# An antibody Fv at the surface of an Rrf2-family regulator

The target was a BadM/Rrf2 family transcriptional regulator from Rhizobiaceae, and the binder was an antibody Fv. All structures and binding effects described here were predicted by computer rather than measured.

Target sequence: MEWTIHCCVTLAALPRSEFLSTRELAELYGLPKEYLSKAMQALSRARLLDKAMGPTGGYRLARPDSDINVLDIVEAIEGRAPLFTGTGLGRRSNERSDEGPDCPLNQVMMRADEAWRKVMREVTIKDLRLSAENKGQGS

Starting design: VH: EVQLVQSGAEVKKPGSSVKVSCKASGYTYPIDYIHWVRQAPGQGLEWIGEIILGIAKTKYNQKFKDRATLTVDKSTSTAYMELSSLRSEDTAVYYCARIQALTGSYGFDVWGQGTLVTVSS VL: DIQMTQSPSSVSASVGDRVTITCKASQSIGTDLAWYQQKPGKSPKLLIYKVGNLYSGVPSRFSDSGSGTDFTLTISSLQPEDFATYFCQQSYSLPLTFGGGTKVEIK

This is the structural model for those sequences.
């Protein structure tokens, strides 16, 4: 997940005419190409990346970096299903309807999921790029 | 801080090649660009090409595409510009310059000191 | 290629004068323009990038304006260290291109 977000920040920092391939992105970060390939395809399917075909092709952001938030990336990679509701500890043995419609543990987990999603929705790729710029520009 | 230090002046004959080095010291980001720009005596600036440091990806001014080669040695943080088939009109000061990609700007914020290349018979 | 035309080619001025340099692009470049200062025998120095963004350490007497094709650099009160040649540069498309330069000289 973190490297996928780093790739999006990298792509956001480049001129709109510049596309980077999965191999080029993997080389920048010293990662196996296969590690990024699934992530880049998922982002392209979610229309977060433009893809250019051919030997000089690759990826770039499909929209301005101010219009792409961290939640968009997470949902493109991991899906939109709530992390804590209906999917987790004891889900098969604790999914009986006789525990009531609003189990206190489920309510806490739903509020945590909503809070977590709110935080990620508020941070854009532009915000992350500018934070990285400030660290680099001071040197 | 980033500094770019270039190799020394060279005198070349027409038809030969020159290879100018540009050593980066200090912190650079892998997607930062090194650009090569030249300035003939008493003239303006002319862009030769660019290279992305972390992946050695190049783009060239079409004017130089057949004669210029940009490379990078990541282990020494050194970029190189080689210009072949030299002519007298290639006499110029050759600069390397950096663009810091994360700023989203496209300004050359760090320049090498320049390398005078003189082409004469 | 986008041609960048600077004017004037030179200007004679005194300390304290307001100096304005113009730069015209052969096609629209939005605000993708930078200004550089160069002294004899020295490398260029970045002054301003993407119109209105003063580079770190550059005095506030330097400013620029414009968008599209017509741009200006202004030195509000010329100082002795400002006698130099000034270049504009477009960053909109490759190849990157520079204006021909404007030499600011002591009157």
């Amino acid at each position: 997940m973190e490297w996928t977000i780093h790739c999006c920040v990298t792509l956001a920092a480049l001129p709109r005419s510049e596309f980077l391939s999965t191999r080029e992105l993997a080389e920048l970060y010293g990662l196996p190409k296969e590690y990024l390939s699934k992530a880049m395809q998922a982002l392209s399917r979610a229309r977060l990346l433009d893809k250019a075909m051919g030997p000089t092709g690759g990826y770039r952001l499909a929209r301005p970096d101010s219009d792409i938030n961290v939640l968009d990336i997470v949902e493109a990679i991991e899906g939109r299903a709530p992390l804590f509701t209906g999917t987790g500890l004891g889900r098969r043995s604790n999914e009986r309807s006789d525990e009531g419609p609003d189990c206190p543990l489920n309510q806490v987990m739903m509020r945590a999921d909503e809070a977590w999603r709110k935080v990620m929705r508020e941070v854009t790729i532009k915000d992350l790029r500018l934070s990285a710029e400030n660290k680099g520009q001071g040197s | 801080e980033v500094q770019l230090v270039q190799s020394g002046a060279e005198v070349k004959k027409p038809g030969s090649s020159v290879k100018v080095s540009c050593k980066a010291s200090g912190y650079t980001y892998p997607i930062d660009y090194i650009h090569w720009v030249r300035q003939a005596p008493g003239q303006g600036l002319e862009w030769i090409g660019e290279i992305i440091l972390g992946i050695a990806k190049t783009k060239y001014n079409q004017k130089f595409k057949d004669r210029a080669t940009l490379t990078v040695d990541k282990s020494t943080s050194t970029a190189y510009m080689e210009l072949s088939s030299l002519r007298s009109e290639d006499t110029a000061v050759y600069y390397c310059a950096r663009i810091q990609a994360l700023t989203g700007s496209y300004g050359f914020d760090v320049w090498g000191q320049g390398t005078l290349v003189t082409v004469s018979s | 290629d986008i041609q960048m035309t600077q004017s004037p080619s030179s200007v004679s001025a005194s300390v304290g004068d307001r100096v304005t340099i113009t730069c015209k692009a052969s096609q629209s470049i939005g605000t993708d323009l930078a200004w550089y200062q160069q002294k004899p025998g020295k490398s260029p120095k970045l002054l301003i990038y993407k119109v209105g963004n003063l580079y770190s350490g550059v005095p506030s007497r330097f400013s620029d304006s414009g968008s599209g094709t017509d741009f200006t650099l202004t030195i509000s009160s010329l100082q002795p260290e400002d006698f130099a040649t000034y270049f504009c540069q477009q960053s909109y498309s490759l190849p990157l291109t520079f204006g021909g330069g404007t030499k600011v000289e002591i009157k």

Residues are numbered sequentially along each chain. The site comprised a target loop, L14 to L20, and the helices around it. It mixed nonpolar residues (A13, L14, P15, L20, L28) with acidic ones (E18, E24, E27), and extended to a helix bearing R129, A132 and E133. The starting design, which served as the first baseline, met this surface through its heavy chain.

## 1. Heavy-chain Y33E

Against the target, Y33E made for a far worse predicted binder. The CDR-H1 tyrosine had rested on target L14 and P15 and hydrogen-bonded to E18, whereas the variant could not be placed reliably. Glutamate probably sacrificed nonpolar contact while bringing a negative charge toward E18.

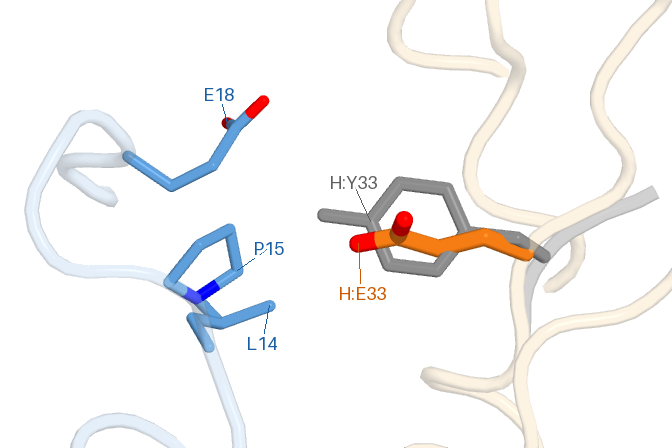
Heavy-chain Y33E, with the old side chain in gray, the new one in orange and target L14, P15 and E18 in blue. These views use one predicted model apiece and draw its polar contacts as dashes; some don't hold up in repeat predictions, and the text doesn't count them.

## 2. Heavy-chain I55R

Modelled with the target, the I55R variant was seemingly a weaker binder. In CDR-H2, isoleucine had lain against target E24, E27 and L28; arginine yielded no dependable binding arrangement. Despite the nearby acids, this spot may suit a compact hydrocarbon, since glutamates also offer nonpolar stems.

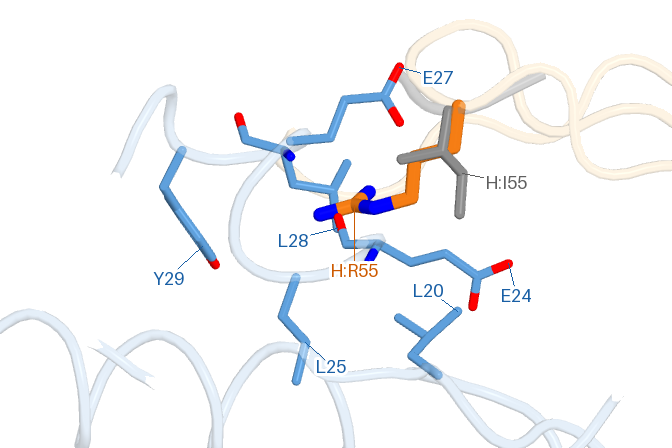
Heavy-chain I55R, laid onto the earlier design's pose, near target E24, E27 and L28.

## 3. Heavy-chain Y33N

The binding prediction for Y33N was a large loss. Tyrosine's contacts with target L14, P15 and E18 again gave way to an uncertain complex. Because asparagine is neutral, charge repulsion alone seemed unlikely to explain this position's sensitivity.

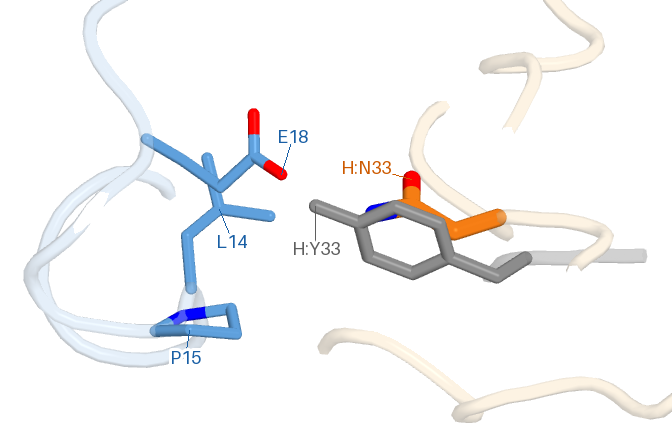
Heavy-chain Y33N beside target L14, P15 and E18.

## 4. Heavy-chain I99M

Predicted binding after I99M was stronger, and this design became the baseline. The CDR-H3 isoleucine had made no lasting contact with the target, and methionine only grazed target P15, while heavy-chain L102 lost its contact with target E133. These contacts did not explain the gain.

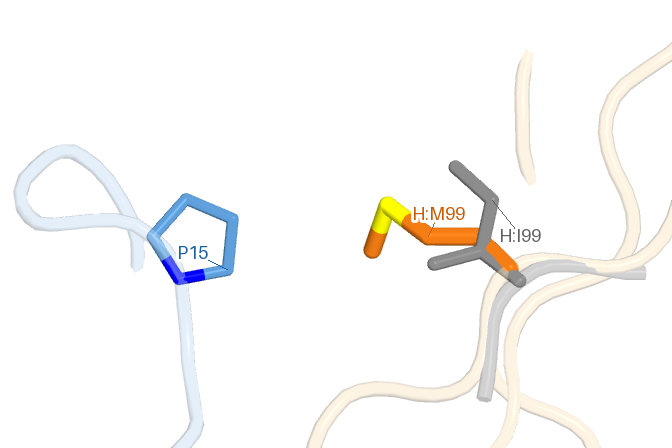
Heavy-chain I99M beside target P15.

## 5. Heavy-chain I55R

With I55R, now added to the M99 baseline, the binder was predicted to grip the target far worse. Isoleucine's fit against target E24, E27 and L28 was again replaced by an unreliable placement, suggesting that the difficulty lay with arginine in either background.

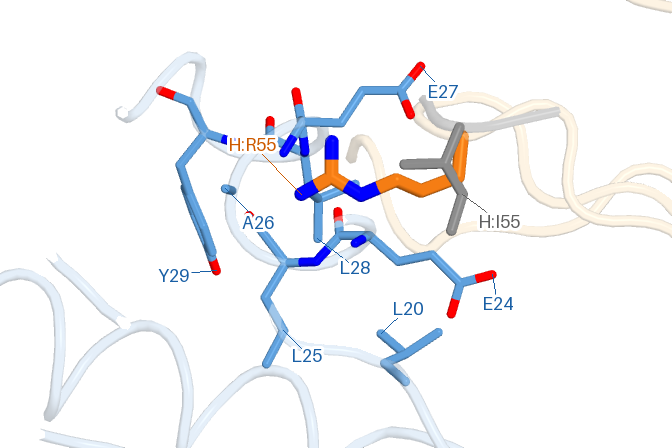
Heavy-chain I55R, superimposed on the earlier design's pose, with target L20 and E24 through Y29.

## 6. Heavy-chain G104Q

The G104Q variant was computed to bind better and was kept as the baseline. Glycine in CDR-H3 had scarcely reached target R129. Glutamine lay against target A13 and R129 and hydrogen-bonded to D65, R129 and the A12 backbone. Its amide both donates and accepts hydrogen bonds, which probably suited this meeting of acidic, basic and backbone groups. Heavy-chain Y27, I52 and L102 also picked up contacts.

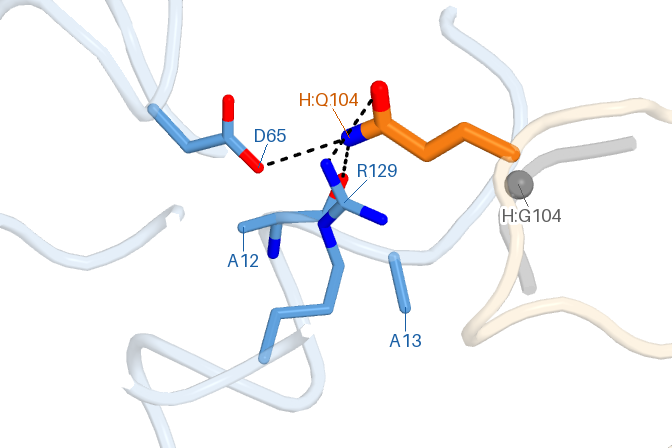
Heavy-chain G104Q among target A12, A13, D65 and R129.

## 7. Heavy-chain I55K

I55K made for a far worse binder in the prediction. Like arginine, lysine exchanged the packing against target E24, E27 and L28 for a poorly defined complex. Long, positive side chains appeared unsuited to this position.

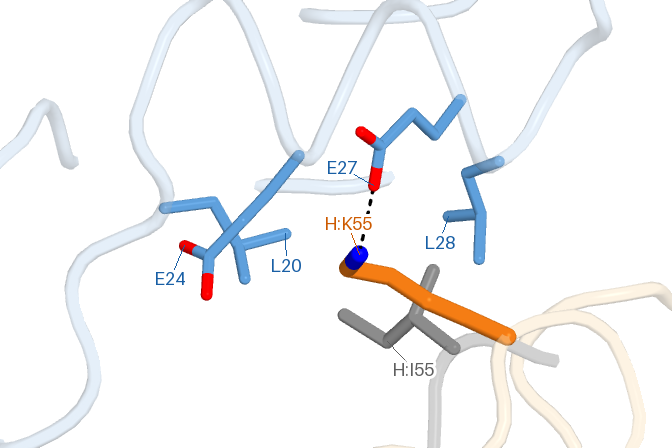
Heavy-chain I55K near target L20, E24, E27 and L28.

## 8. Heavy-chain Y33L

The modelled Y33L variant seemed about the same as a binder, so the baseline stood. Leucine only brushed target L14, P15 and E18, giving up tyrosine's hydrogen bond, and heavy-chain K57 lost its salt bridge to E18. That hydrogen bond thus appeared dispensable. Leucine may have preserved nonpolar bulk that glutamate and asparagine lacked.

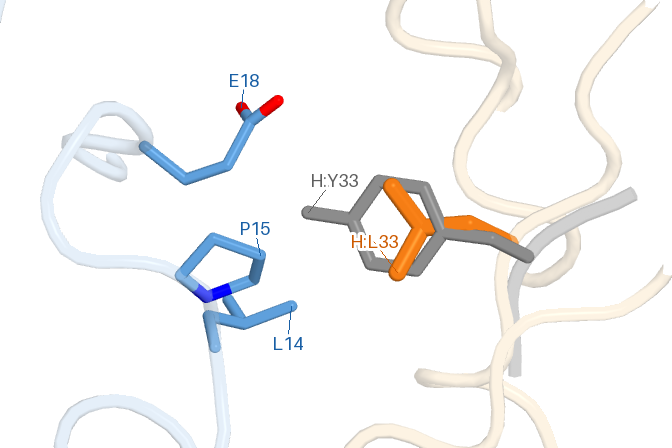
Heavy-chain Y33L beside target L14, P15 and E18.

## 9. Heavy-chain Y33R/K57R/Y106G

The binding prediction for Y33R/K57R/Y106G was essentially no change, and the set was not adopted. Heavy-chain R33 retained contact with target P15 and formed a salt bridge to E18. R57 preserved lysine's bridges to target E18 and E24 and its hydrogen bond to the F19 backbone.

In CDR-H3, glycine gave up Y106's packing against target L14 and P15 and its hydrogen bonds to the A13 and L14 backbone. Heavy-chain Y29 meanwhile engaged target T10. Gains and losses may have cancelled.

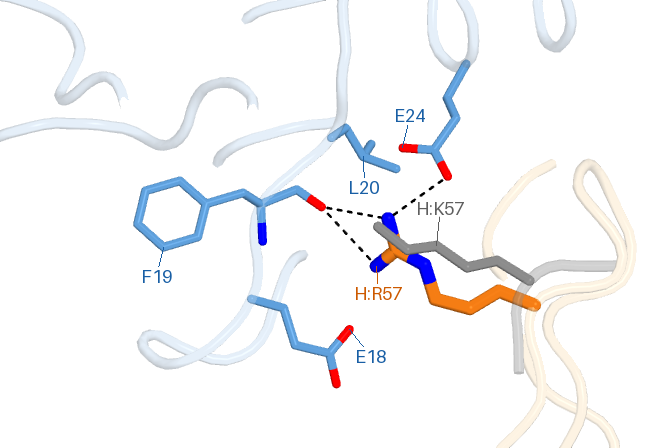
Heavy-chain K57R with target E18, F19, L20 and E24.

## 10. Heavy-chain Y27L/Y106F and light-chain L94N

Computed binding after heavy-chain Y27L/Y106F and light-chain L94N was much weaker. Phenylalanine still covered target L14 and P15 but, lacking a hydroxyl, lost both backbone hydrogen bonds. Heavy-chain position 27 let go of target G136, and light-chain position 94 lost a faint contact with target S17. The hydroxyl could not be assigned the blame, particularly as design 9 had tolerated losing the entire side chain.

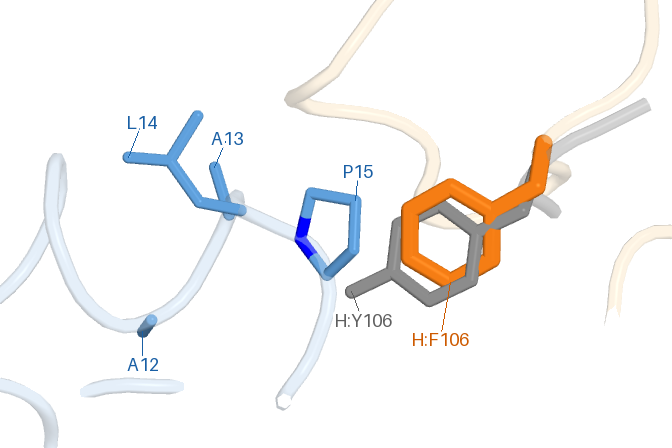
Heavy-chain Y106F beside target A12, A13, L14 and P15.

## 11. Heavy-chain I52F/L102I/T103S

With I52F/L102I/T103S, the binder was predicted to grip the target better, and all three changes entered the baseline. In CDR-H2, isoleucine had touched target E18, whereas phenylalanine settled against L14, L20 and L28. In CDR-H3, I102 kept the backbone hydrogen bond to target R129 and the contacts with A132 and E133, and added packing against R129. S103 barely reached E133, against which threonine had rested.

Matching an aromatic ring to three leucines was a plausible source of the gain, although no design isolated it.

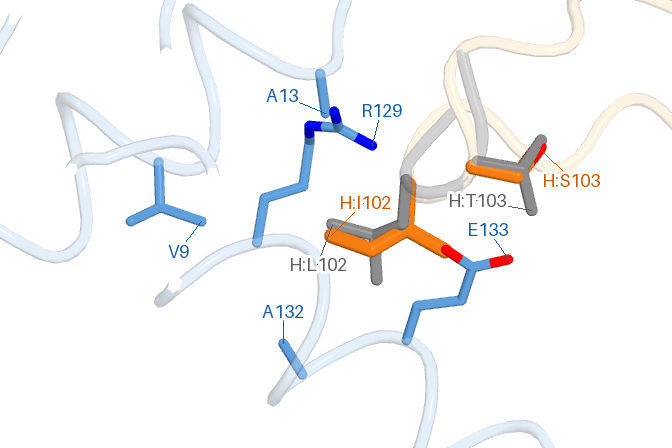
Heavy-chain L102I/T103S with target V9, A13, R129, A132 and E133.

## 12. Heavy-chain K57V

The K57V variant was expected to bind far worse and was dropped. The CDR-H2 lysine had bridged target E18 and E24 and hydrogen-bonded to the F19 backbone. Valine, short and uncharged, merely skimmed E24, and heavy-chain Y33 lost its P15 contact and its hydrogen bond to E18. This position probably needed both reach and positive charge.

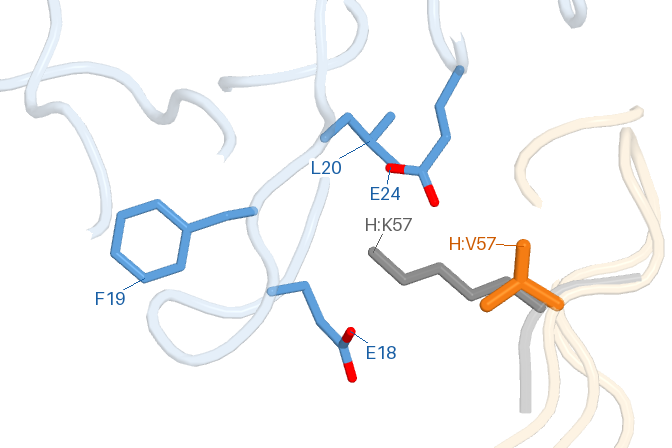
Heavy-chain K57V with target E18, F19, L20 and E24.

## 13. Heavy-chain Y33E/F52Y/K59Y

Against the target, Y33E/F52Y/K59Y made for a much poorer predicted binder. E33 put a negative charge near target E18, while Y59 surrendered lysine's salt bridge to that residue and its hydrogen bond to the S17 backbone. Y52 hydrogen-bonded to E18 but left target L20 and L28. Both charge pairing and nonpolar packing seemed to suffer, in unknown proportions.

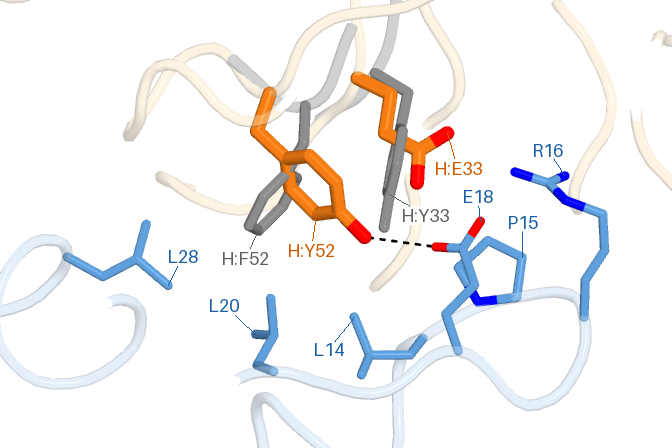
Heavy-chain Y33E/F52Y among target L14, P15, E18, L20 and L28.

## 14. Heavy-chain E50H

Modelled in complex, the E50H variant seemed no different as a binder and was not retained. The CDR-H2 glutamate had sat near the like charge of target E18, which histidine touched only lightly. Any relief of repulsion may have been offset by the loss of heavy-chain K57's salt bridge to E18.

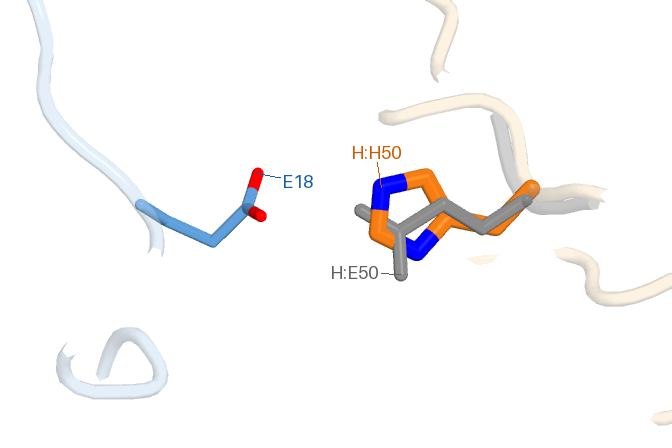
Heavy-chain E50H beside target E18.

## 15. Heavy-chain G54R/S103R/Y106T

The binding prediction for G54R/S103R/Y106T was a large loss. The arginines turned glancing contacts into closer ones, R54 with target L28 and R103 with E133. Threonine, however, retained none of Y106's hold on target A13, L14 and P15, and heavy-chain Y33 and F52 also lost contacts with the target loop. Loosening there may have outweighed the additions, but the three changes were not separated.

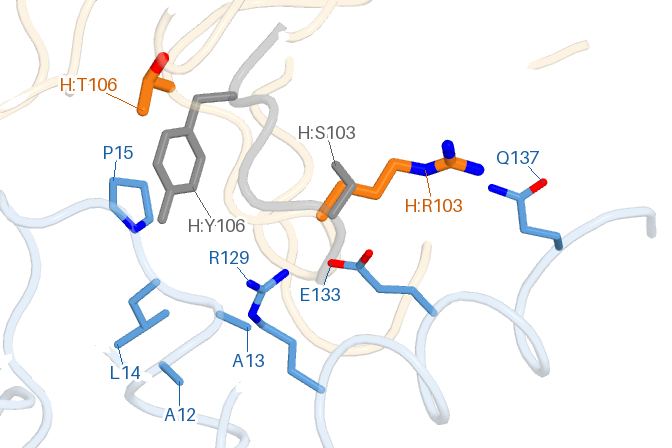
Heavy-chain S103R/Y106T with target A13, L14, P15, R129 and E133.

## The resulting design and what the target favored

Design 11 was the best overall. It carried heavy-chain I52F/I99M/L102I/T103S/G104Q and was predicted to bind far better than the start, through a confidently modelled interface.

Final design: VH: EVQLVQSGAEVKKPGSSVKVSCKASGYTYPIDYIHWVRQAPGQGLEWIGEIFLGIAKTKYNQKFKDRATLTVDKSTSTAYMELSSLRSEDTAVYYCARMQAISQSYGFDVWGQGTLVTVSS VL: DIQMTQSPSSVSASVGDRVTITCKASQSIGTDLAWYQQKPGKSPKLLIYKVGNLYSGVPSRFSDSGSGTDFTLTISSLQPEDFATYFCQQSYSLPLTFGGGTKVEIK

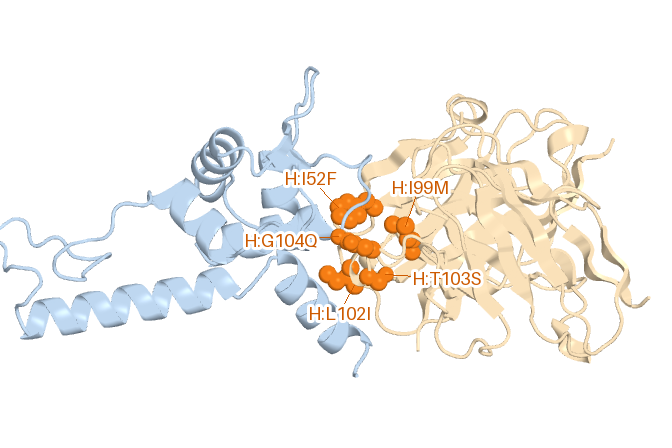
The final complex, with the target in pale blue, the binder in pale orange and the side chains that differ from the start as orange spheres.

The predictions favored a heavy chain that covered the target's nonpolar patches and paired with the polar groups around them. The cover came from an aromatic residue at 52 against the leucines, isoleucine at 55, and Y33, M99 and Y106 around target P15, with I102 on the R129 helix. The polar pairing called for a long, positive side chain at 57 between target E18 and E24, supported by K59, and for glutamine at 104 linking target A12, D65 and R129.

They disfavored glutamate or asparagine at heavy-chain 33, a short nonpolar residue at 57, and arginine or lysine at 55, despite its acidic neighbors. No design that replaced Y106 improved predicted binding, although that position was never changed alone.